# Shaping an antibody against a HicB antitoxin

The only histidine in this target sits on a strand, just past a run of three phenylalanines. A neighboring strand, a loop and a helix rich in acidic side chains complete the site. The protein is a type II toxin-antitoxin system HicB family antitoxin from Lactobacillus, possibly just one domain of it.

Target sequence: MKSLTYKGYQGNIEEKQDFFFGHVLGLQNTIISYEGRNLKELEKDFRAGIDDYLENCRLQQVEPEKAKYWAQ

Starting antibody Fv: VH: QVQLQQSGTELMRPGASVKISCKAFGYTFKYDRMNWMKQRPGQGLDWIGYILPRNGMTTNNRKFKGKATLTVDRSSSTAYMELSSLTSEDSAVYYCARGFDYGLLFDYWGQGTLVTVSA VL: DIVLTQSPTYLAVSLGQRATISCRASESYFLNGFVLMHWYQQKPGQPPKLLIYRGSLPASGIPARFSGSGSRTDFTLTINPVETDDVATYYCQQHGPRTTTFGSGTKLEIK

Folding the sequences together gives this model.
Amino acid sequence: MKSLTYKGYQGNIEEKQDFFFGHVLGLQNTIISYEGRNLKELEKDFRAGIDDYLENCRLQQVEPEKAKYWAQ
Amino acid sequence: QVQLQQSGTELMRPGASVKISCKAFGYTFKYDRMNWMKQRPGQGLDWIGYILPRNGMTTNNRKFKGKATLTVDRSSSTAYMELSSLTSEDSAVYYCARGFDYGLLFDYWGQGTLVTVSA
Amino acid sequence: DIVLTQSPTYLAVSLGQRATISCRASESYFLNGFVLMHWYQQKPGQPPKLLIYRGSLPASGIPARFSGSGSRTDFTLTINPVETDDVATYYCQQHGPRTTTFGSGTKLEIK
């Protein structure tokens, strides 16, 4: 099973046509999605999306949502 | 508060091109896909496509491939749509909207830009 | 391509009664177990406004008289009781990753 992991978050990998995309798993209230033309760009966007989310949380002085445990 | 402010009415001739803008306020522009929709007078909504500002990648509805070109200027938090080779069929109100849920849940919309193409 | 069949095209309802709008999709899409079906209200001269998202969740500030229900490919927007402020056109929308479509719309009037 293909997946991405960064800073405690896990994301899936889906492929359609010549394009990759996914979203961070296990979040109830937060949606972090990412996309790329290849797997290298996909992972870069995944990491950037998480970094952007965490920075926004810091600026808003809120705790980042942690992924709930899931059976995968 | 999230706000999307669109450029004003465009009166155009057939064959011309027009570029309309959507400036974002109240959120971090690069995080969320920006979408464009077309609505002809008295008609329903057609999705044109989206652009993800952080990487510039676009996805267009097949119906509008070659008609609409989506770009962004991240420094000004502004999205653009250029419509080429205008015909009367392009006369419509065009909306921008911020997208959620794979970028396609439209929680905030611009006020709309009327484009009129007359012979 | 997603095909949405929205009915009825035109709906006249007495003030204070129930209005029911139907949307049927050719396929289903989910994110984290939520259906990716949404409802919008549009009044003349205004952009659409999100009413109900993910099938049944009310958007911020939406009165309780608006509710969404349904499963898989059959979805319903219910307005109960209908008020004069509800005169508008209503659209359903379904999407997956990288594709979406809107229903053709239902114009609600008070009879």

Every structure and binding effect described here is a computed prediction rather than a measurement. Numbering runs sequentially along each chain, and antibody residues are labeled heavy or light. Each design is made from and compared with the reference, the best design so far.

At the start, heavy R33 and R54 form salt bridges with target E35 and D45. Light P97 and R98 lie against target F21, while light L31 and N32 meet the histidine, H23.

## Heavy M57I

Heavy M57I ranks far higher than the start. In CDR-H2, methionine rests on target F19, G36 and R37. Isoleucine keeps F19 and trades the others for E35. Nearby, heavy R54 gains a salt bridge to target D52 and heavy N55 a hydrogen bond to D45, although some packing by heavy L52 and R54 is lost. The shorter, branched side chain may seat the loop better against these acids. This becomes the reference.

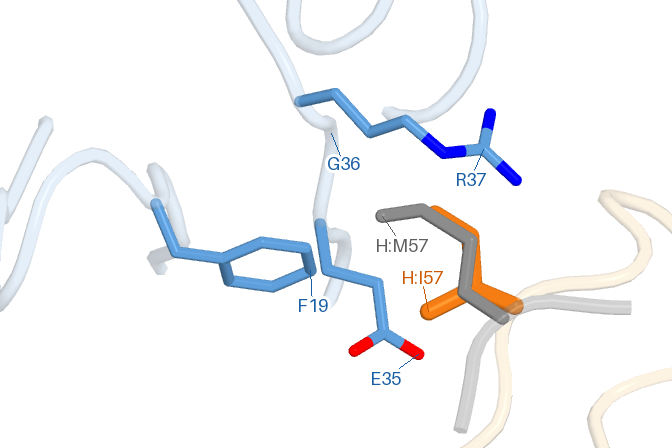
Heavy M57I beside target F19, E35, G36 and R37, with the old side chain gray, the new one orange and target residues blue. Here and below, any dashes link polar atoms that lie close in one sampled model; the text follows the consensus of the predictions, so the two can differ.

## Light N32K

Predicted binding is weaker with light N32K. In this reference, the CDR-L1 asparagine only grazes the target from H23 to L27, and lysine finds no lasting contact. A long, charged side chain may fit poorly here. The asparagine stays.

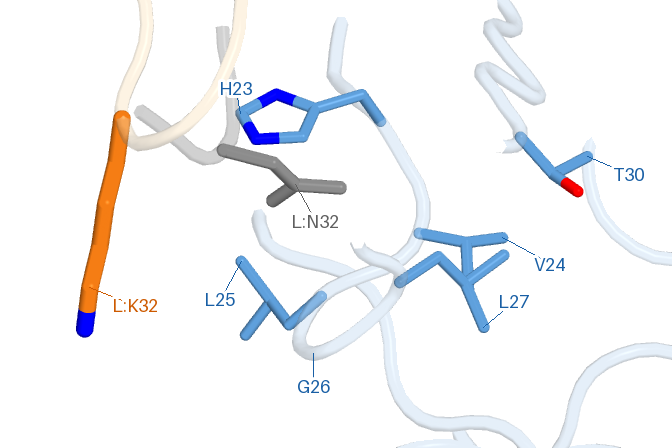
Light N32K near target H23 through L27 and T30.

## Light Y29K

Light Y29K ranks far lower and is dropped. The tyrosine has no persistent contact with the target, yet the lysine variant cannot be placed reliably. Contacts do not explain this, though the ring might support the shape of CDR-L1.

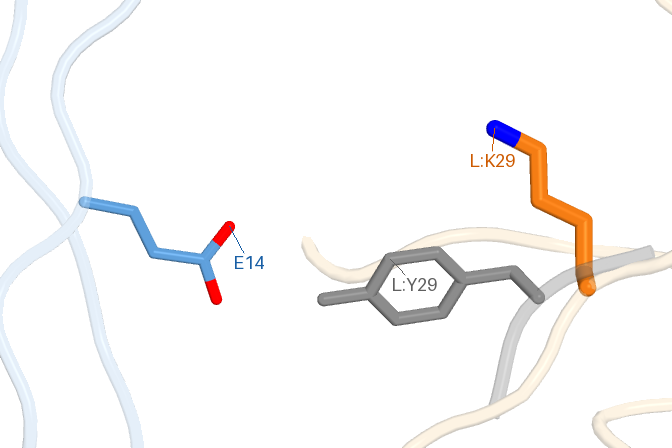
Light Y29K, laid onto the earlier pose, with target E14.

## Heavy Y31S + R33W + N55R + I57V

Heavy Y31S + R33W + N55R + I57V is expected to be a much weaker binder. All four positions touch the target in the reference: Y31 rests on D52, R33 pairs with E35, N55 hydrogen-bonds to D45, and I57 covers F19 and E35. With them replaced, the binding arrangement becomes uncertain. No single change can be blamed, and none is kept.

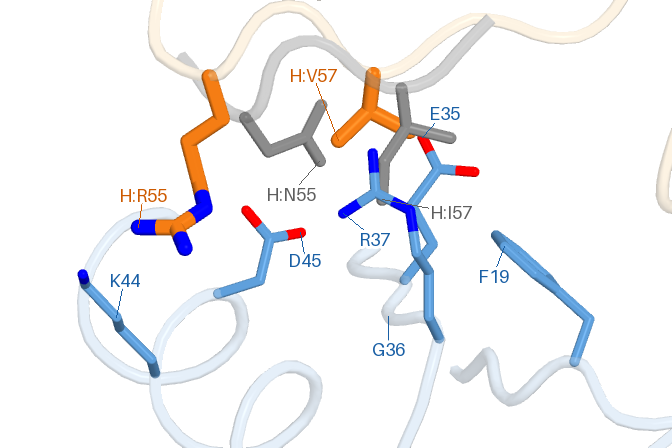
Heavy N55R and I57V, laid onto the earlier pose, with target F19, E35, G36, R37, K44 and D45.

## Heavy Y31L + Y50R + G56V + light P97E

Heavy Y31L + Y50R + G56V + light P97E ranks lower. Heavy L31 keeps target D52 and adds N56, while heavy position 56 stays out of contact. Heavy Y50 hydrogen-bonds to target E35 and lies against it, but its replacement arginine only brushes that acid.

Light E97 keeps target F21 and hydrogen-bonds to H23, at the price of putting a negative charge near E14. Heavy R33 gains a hydrogen bond to target S33. Repulsion and the lost tyrosine bond are both plausible costs, but cannot be separated. The reference stands.

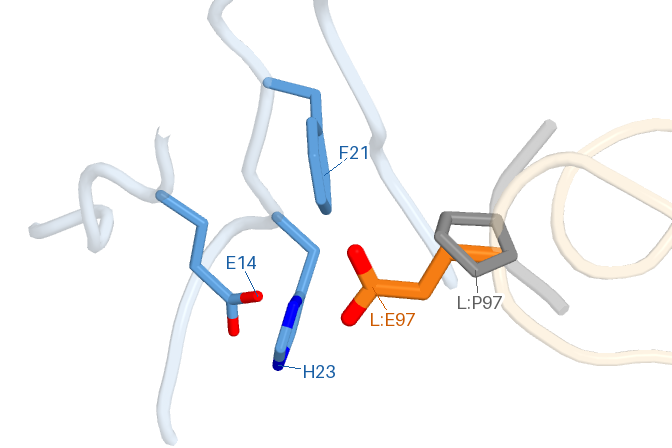
Light P97E among target E14, F21 and H23.

## Heavy N55D

Heavy N55D is predicted to be severely damaging. Asparagine hydrogen-bonds to target D45, whereas the aspartate variant has no dependable placement. The two side chains are nearly the same shape, so the likely problem is swapping a hydrogen-bond donor for an acid that repels D45. The change is discarded.

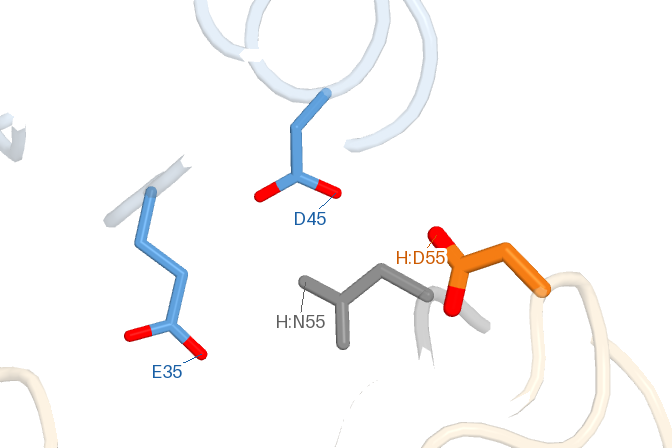
Heavy N55D near target E35 and D45.

## Heavy R54Y

With heavy R54Y, predicted binding is much weaker. Arginine lies across A48 on the target's helix and forms salt bridges with D45 and D52. Neutral tyrosine cannot form those bridges, which probably explains why the complex is no longer modeled with confidence. Arginine stays.

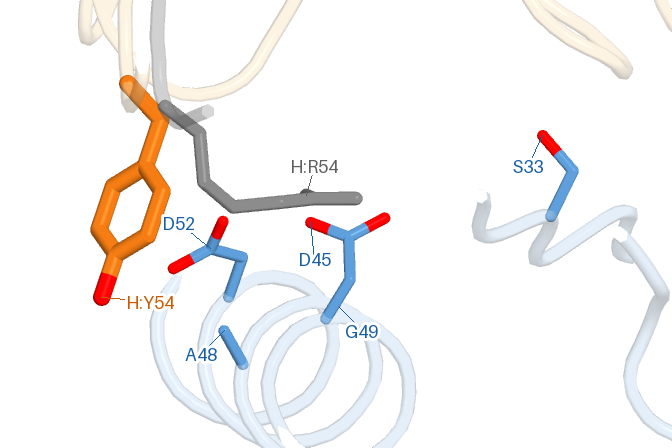
Heavy R54Y, laid onto the earlier pose, with target S33, D45, A48, G49 and D52.

## Heavy L104F

Heavy L104F ranks higher and becomes the reference. Neither leucine nor phenylalanine holds a contact with the target, so the interface offers no direct explanation. The larger ring could help support CDR-H3 from within the antibody.

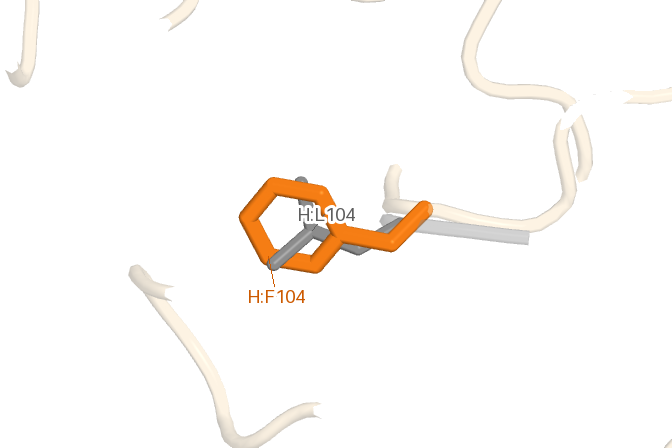
Heavy L104F, with no target residue close enough to draw.

## Heavy T59S + F100N + D101Q + light F34M

Heavy T59S + F100N + D101Q + light F34M is predicted to be advantageous. Heavy positions 59 and 100 make no regular target contact before or after. Heavy D101 rests on target I31, while glutamine only skims T30, I31 and Y53. Light M34 covers target Q28, N29 and I31, just as phenylalanine does.

Elsewhere, light N32 and light R54 gain hydrogen bonds to the target backbone at L27 and Q28, respectively, and heavy R33 loses its salt bridge with E35. A better fit to the target's loop may outweigh that loss, though no one change can take the credit. All four carry forward.

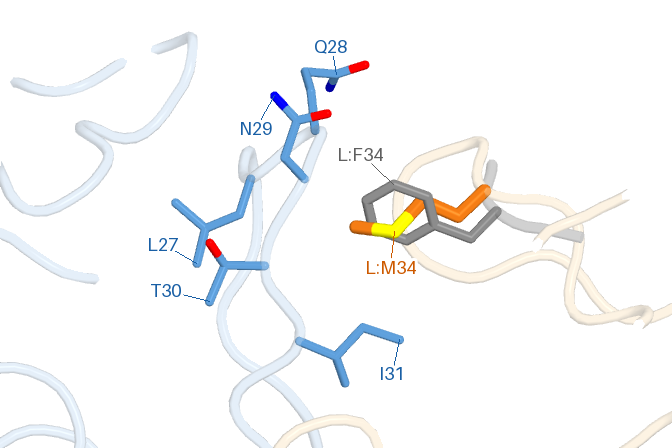
Light F34M against the target loop from L27 to I31.

## Light L36Y

Light L36Y ranks far lower. Leucine makes glancing contact with target I31, and tyrosine loses even that. Light M34 also loses target N29, and light R54 its bond to the Q28 backbone, although heavy R33 regains E35. The bulkier ring may disturb how its neighbors meet the loop. Leucine is retained.

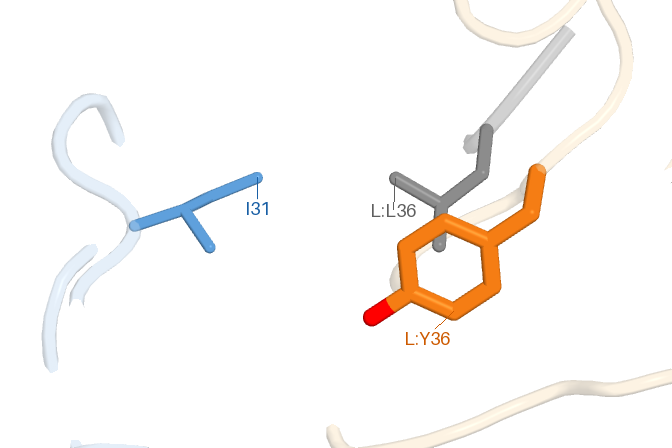
Light L36Y near target I31.

## Light N32R

Light N32R is expected to be a far weaker binder. In the current reference, asparagine hydrogen-bonds to the backbone of target V24, G26 and L27 and nestles against L25 and L27. Arginine only brushes target N12, H23 and L25. Like lysine, it seems too long for a spot suited to a compact amide. Heavy R33 regains E35, but the reference holds.

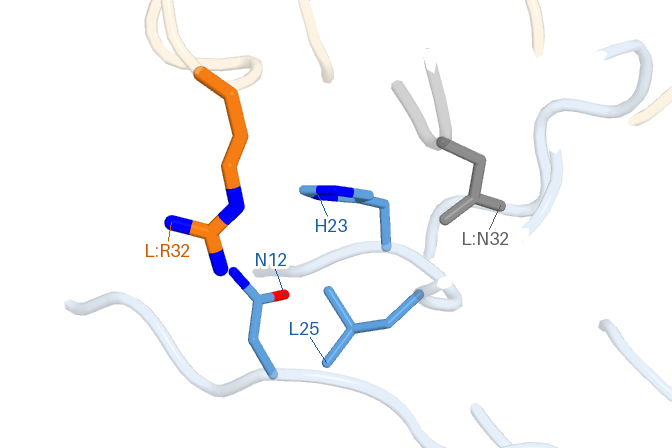
Light N32R with target N12, H23 and L25, the old binder laid onto the new pose.

## Light N32W

Light N32W also ranks far lower and is set aside. Tryptophan gives up the backbone bonds, instead lying against target E14 and H23 and hydrogen-bonding to both. The antibody shifts, with light L31 losing target H23 and I31 and light M34 losing Q28.

Heavy R33, R54 and Q101 gain contacts with target E35, the S33 backbone and I31, respectively. These evidently do not make up for displacing CDR-L1.

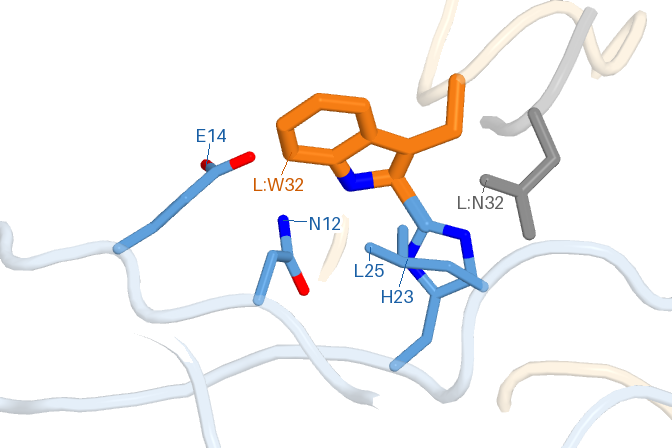
Light N32W with target N12, E14, H23 and L25, the old binder laid onto the new pose.

## Heavy R54L

Predicted binding is far weaker with heavy R54L, and the change is dropped. Leucine could in principle cover target A48, but it has no charge to pair with D45 and D52. As with tyrosine, no reliable arrangement emerges, suggesting that nonpolar contact alone is not enough here.

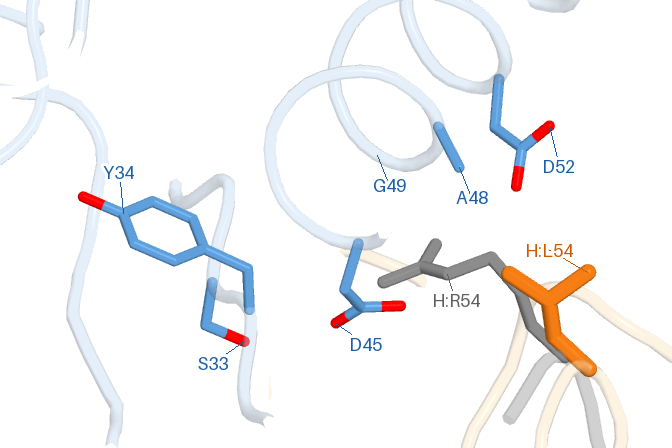
Heavy R54L, laid onto the earlier pose, with target S33, Y34, D45, A48, G49 and D52.

## Heavy R54Y on the current reference

Heavy R54Y again ranks far lower. Arginine's salt bridges to target D45 and D52 are removed, and the antibody's placement is uncertain. The changes adopted since the earlier tyrosine design do not appear to make this charge dispensable, so arginine remains.

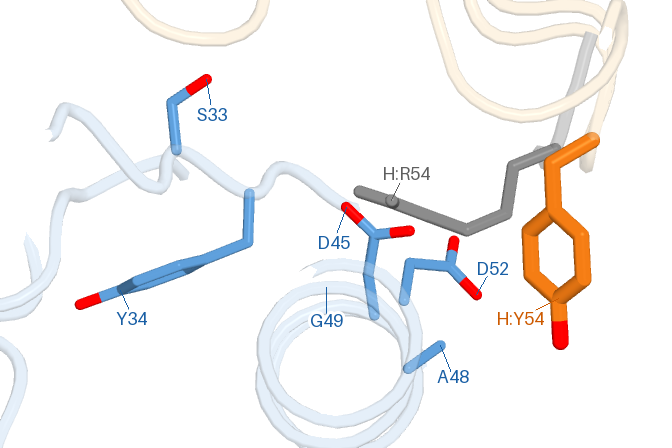
Heavy R54Y, laid onto the earlier pose, with target S33, Y34, D45, A48, G49 and D52.

## Light P97L

Light P97L is expected to be a stronger binder. In CDR-L3, proline touches only target F21, while leucine extends across F21, G22, H23 and S33. Target G22 has no side chain, which probably leaves room for a larger nonpolar group.

New hydrogen bonds also link heavy R54 to the target S33 backbone, heavy N55 to E35, and light N32 to H23. This becomes the reference.

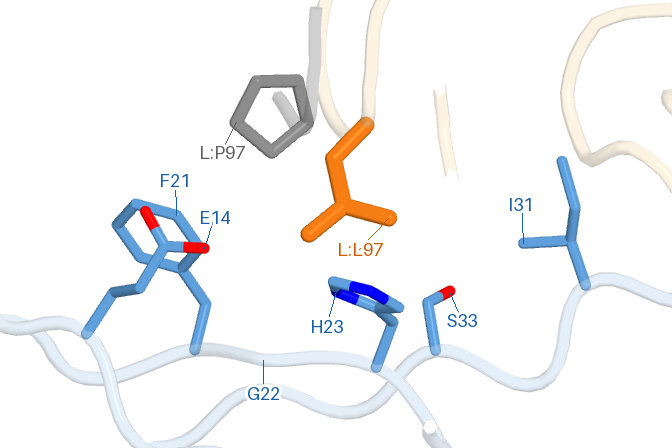
Light P97L among target E14, F21, G22, H23, I31 and S33.

## Heavy Y31K

Heavy Y31K is predicted to be strongly damaging. Tyrosine lies along D52, E55 and N56 of the target's helix. Lysine keeps D52 and hydrogen-bonds to N56, but loses E55 and forms no salt bridge. Heavy R54 also loses its bond to the target S33 backbone. Despite the surrounding acids, a broad ring seems more useful here than another positive charge. Tyrosine stays.

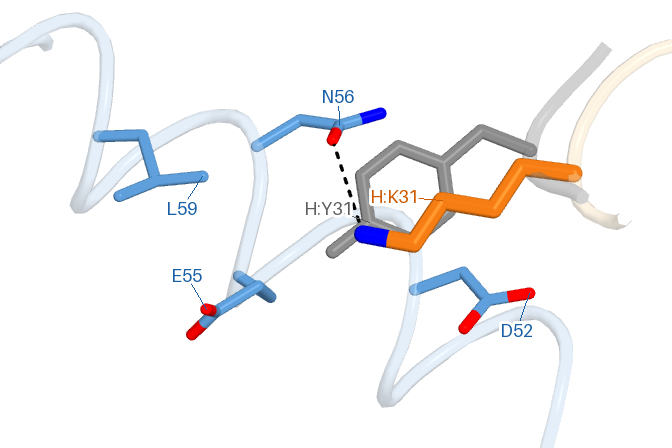
Heavy Y31K beside target D52, E55, N56 and L59.

## Heavy L52A

Heavy L52A is predicted to be tolerated, ranking about level with the reference. Both leucine and alanine only graze target E35, so the extra bulk apparently contributes little. The reference keeps leucine.

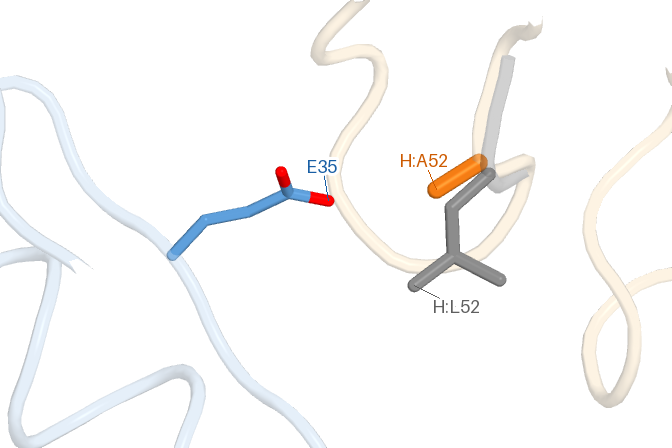
Heavy L52A near target E35.

## Light R98N

Light R98N ranks lower and is not adopted. Arginine lies against target F19 and F21 and forms a salt bridge with E35. Asparagine makes only faint contact with these residues, probably because it lacks both the reach and the charge. A new contact between heavy I57 and target G36 does not compensate.

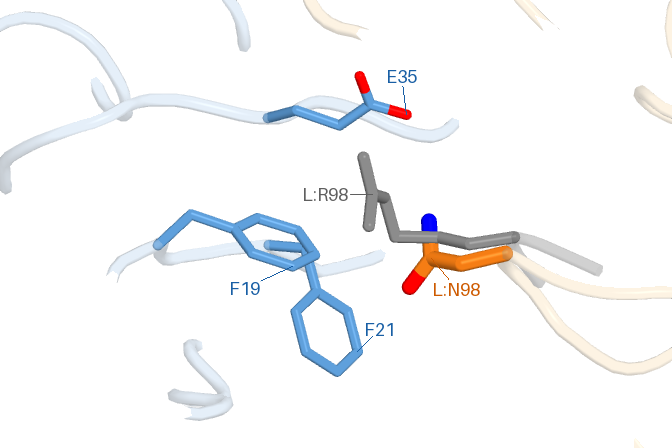
Light R98N with target F19, F21 and E35.

## The final design

The best design combines heavy M57I + T59S + F100N + D101Q + L104F with light F34M + P97L. It ranks far higher than the start, and its interface is predicted with confidence.

Final sequence: VH: QVQLQQSGTELMRPGASVKISCKAFGYTFKYDRMNWMKQRPGQGLDWIGYILPRNGITSNNRKFKGKATLTVDRSSSTAYMELSSLTSEDSAVYYCARGNQYGFLFDYWGQGTLVTVSA VL: DIVLTQSPTYLAVSLGQRATISCRASESYFLNGMVLMHWYQQKPGQPPKLLIYRGSLPASGIPARFSGSGSRTDFTLTINPVETDDVATYYCQQHGLRTTTFGSGTKLEIK

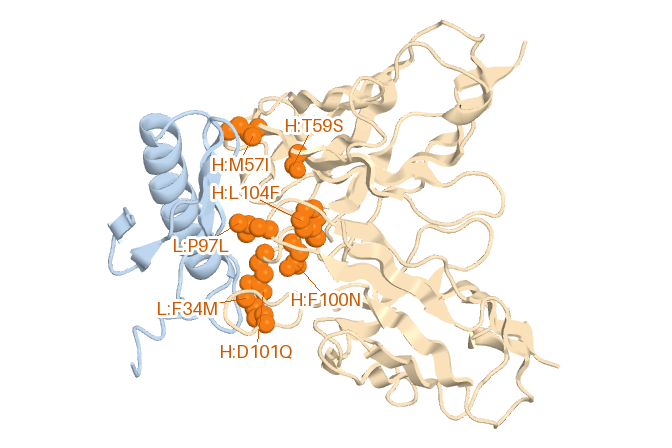
The final complex, with the target pale blue, the binder pale orange and side chains that differ from the start as orange spheres.

## What this target wants

At the target's acidic helix, the predictions favor arginine at heavy 54 to bridge D45 and D52, a neutral hydrogen-bond donor such as asparagine at heavy 55, and a tyrosine ring at heavy 31. Heavy K30 also pairs with D52 in the final model, though it is never varied.

On the target's strands, they favor nonpolar side chains, with isoleucine at heavy 57 over F19 and leucine at light 97 over F21 through H23. Arginine at light 98 suits both the aromatic rings and E35, which also takes hydrogen bonds from heavy Y50 and N55. At the target's loop, compact light N32 is favored for bonding to the backbone, with light M34, light R54 and heavy Y102 making further contacts. Light Y29 and heavy F104 are preferred without steadily touching the target.

The predictions argue against an acid at heavy 55, removing the charge at heavy 54, shortening light R98, or enlarging light N32 or L36. Added positive charge is no general answer to this acidic site either, since lysine ranks lower at heavy 31, light 29 and light 32.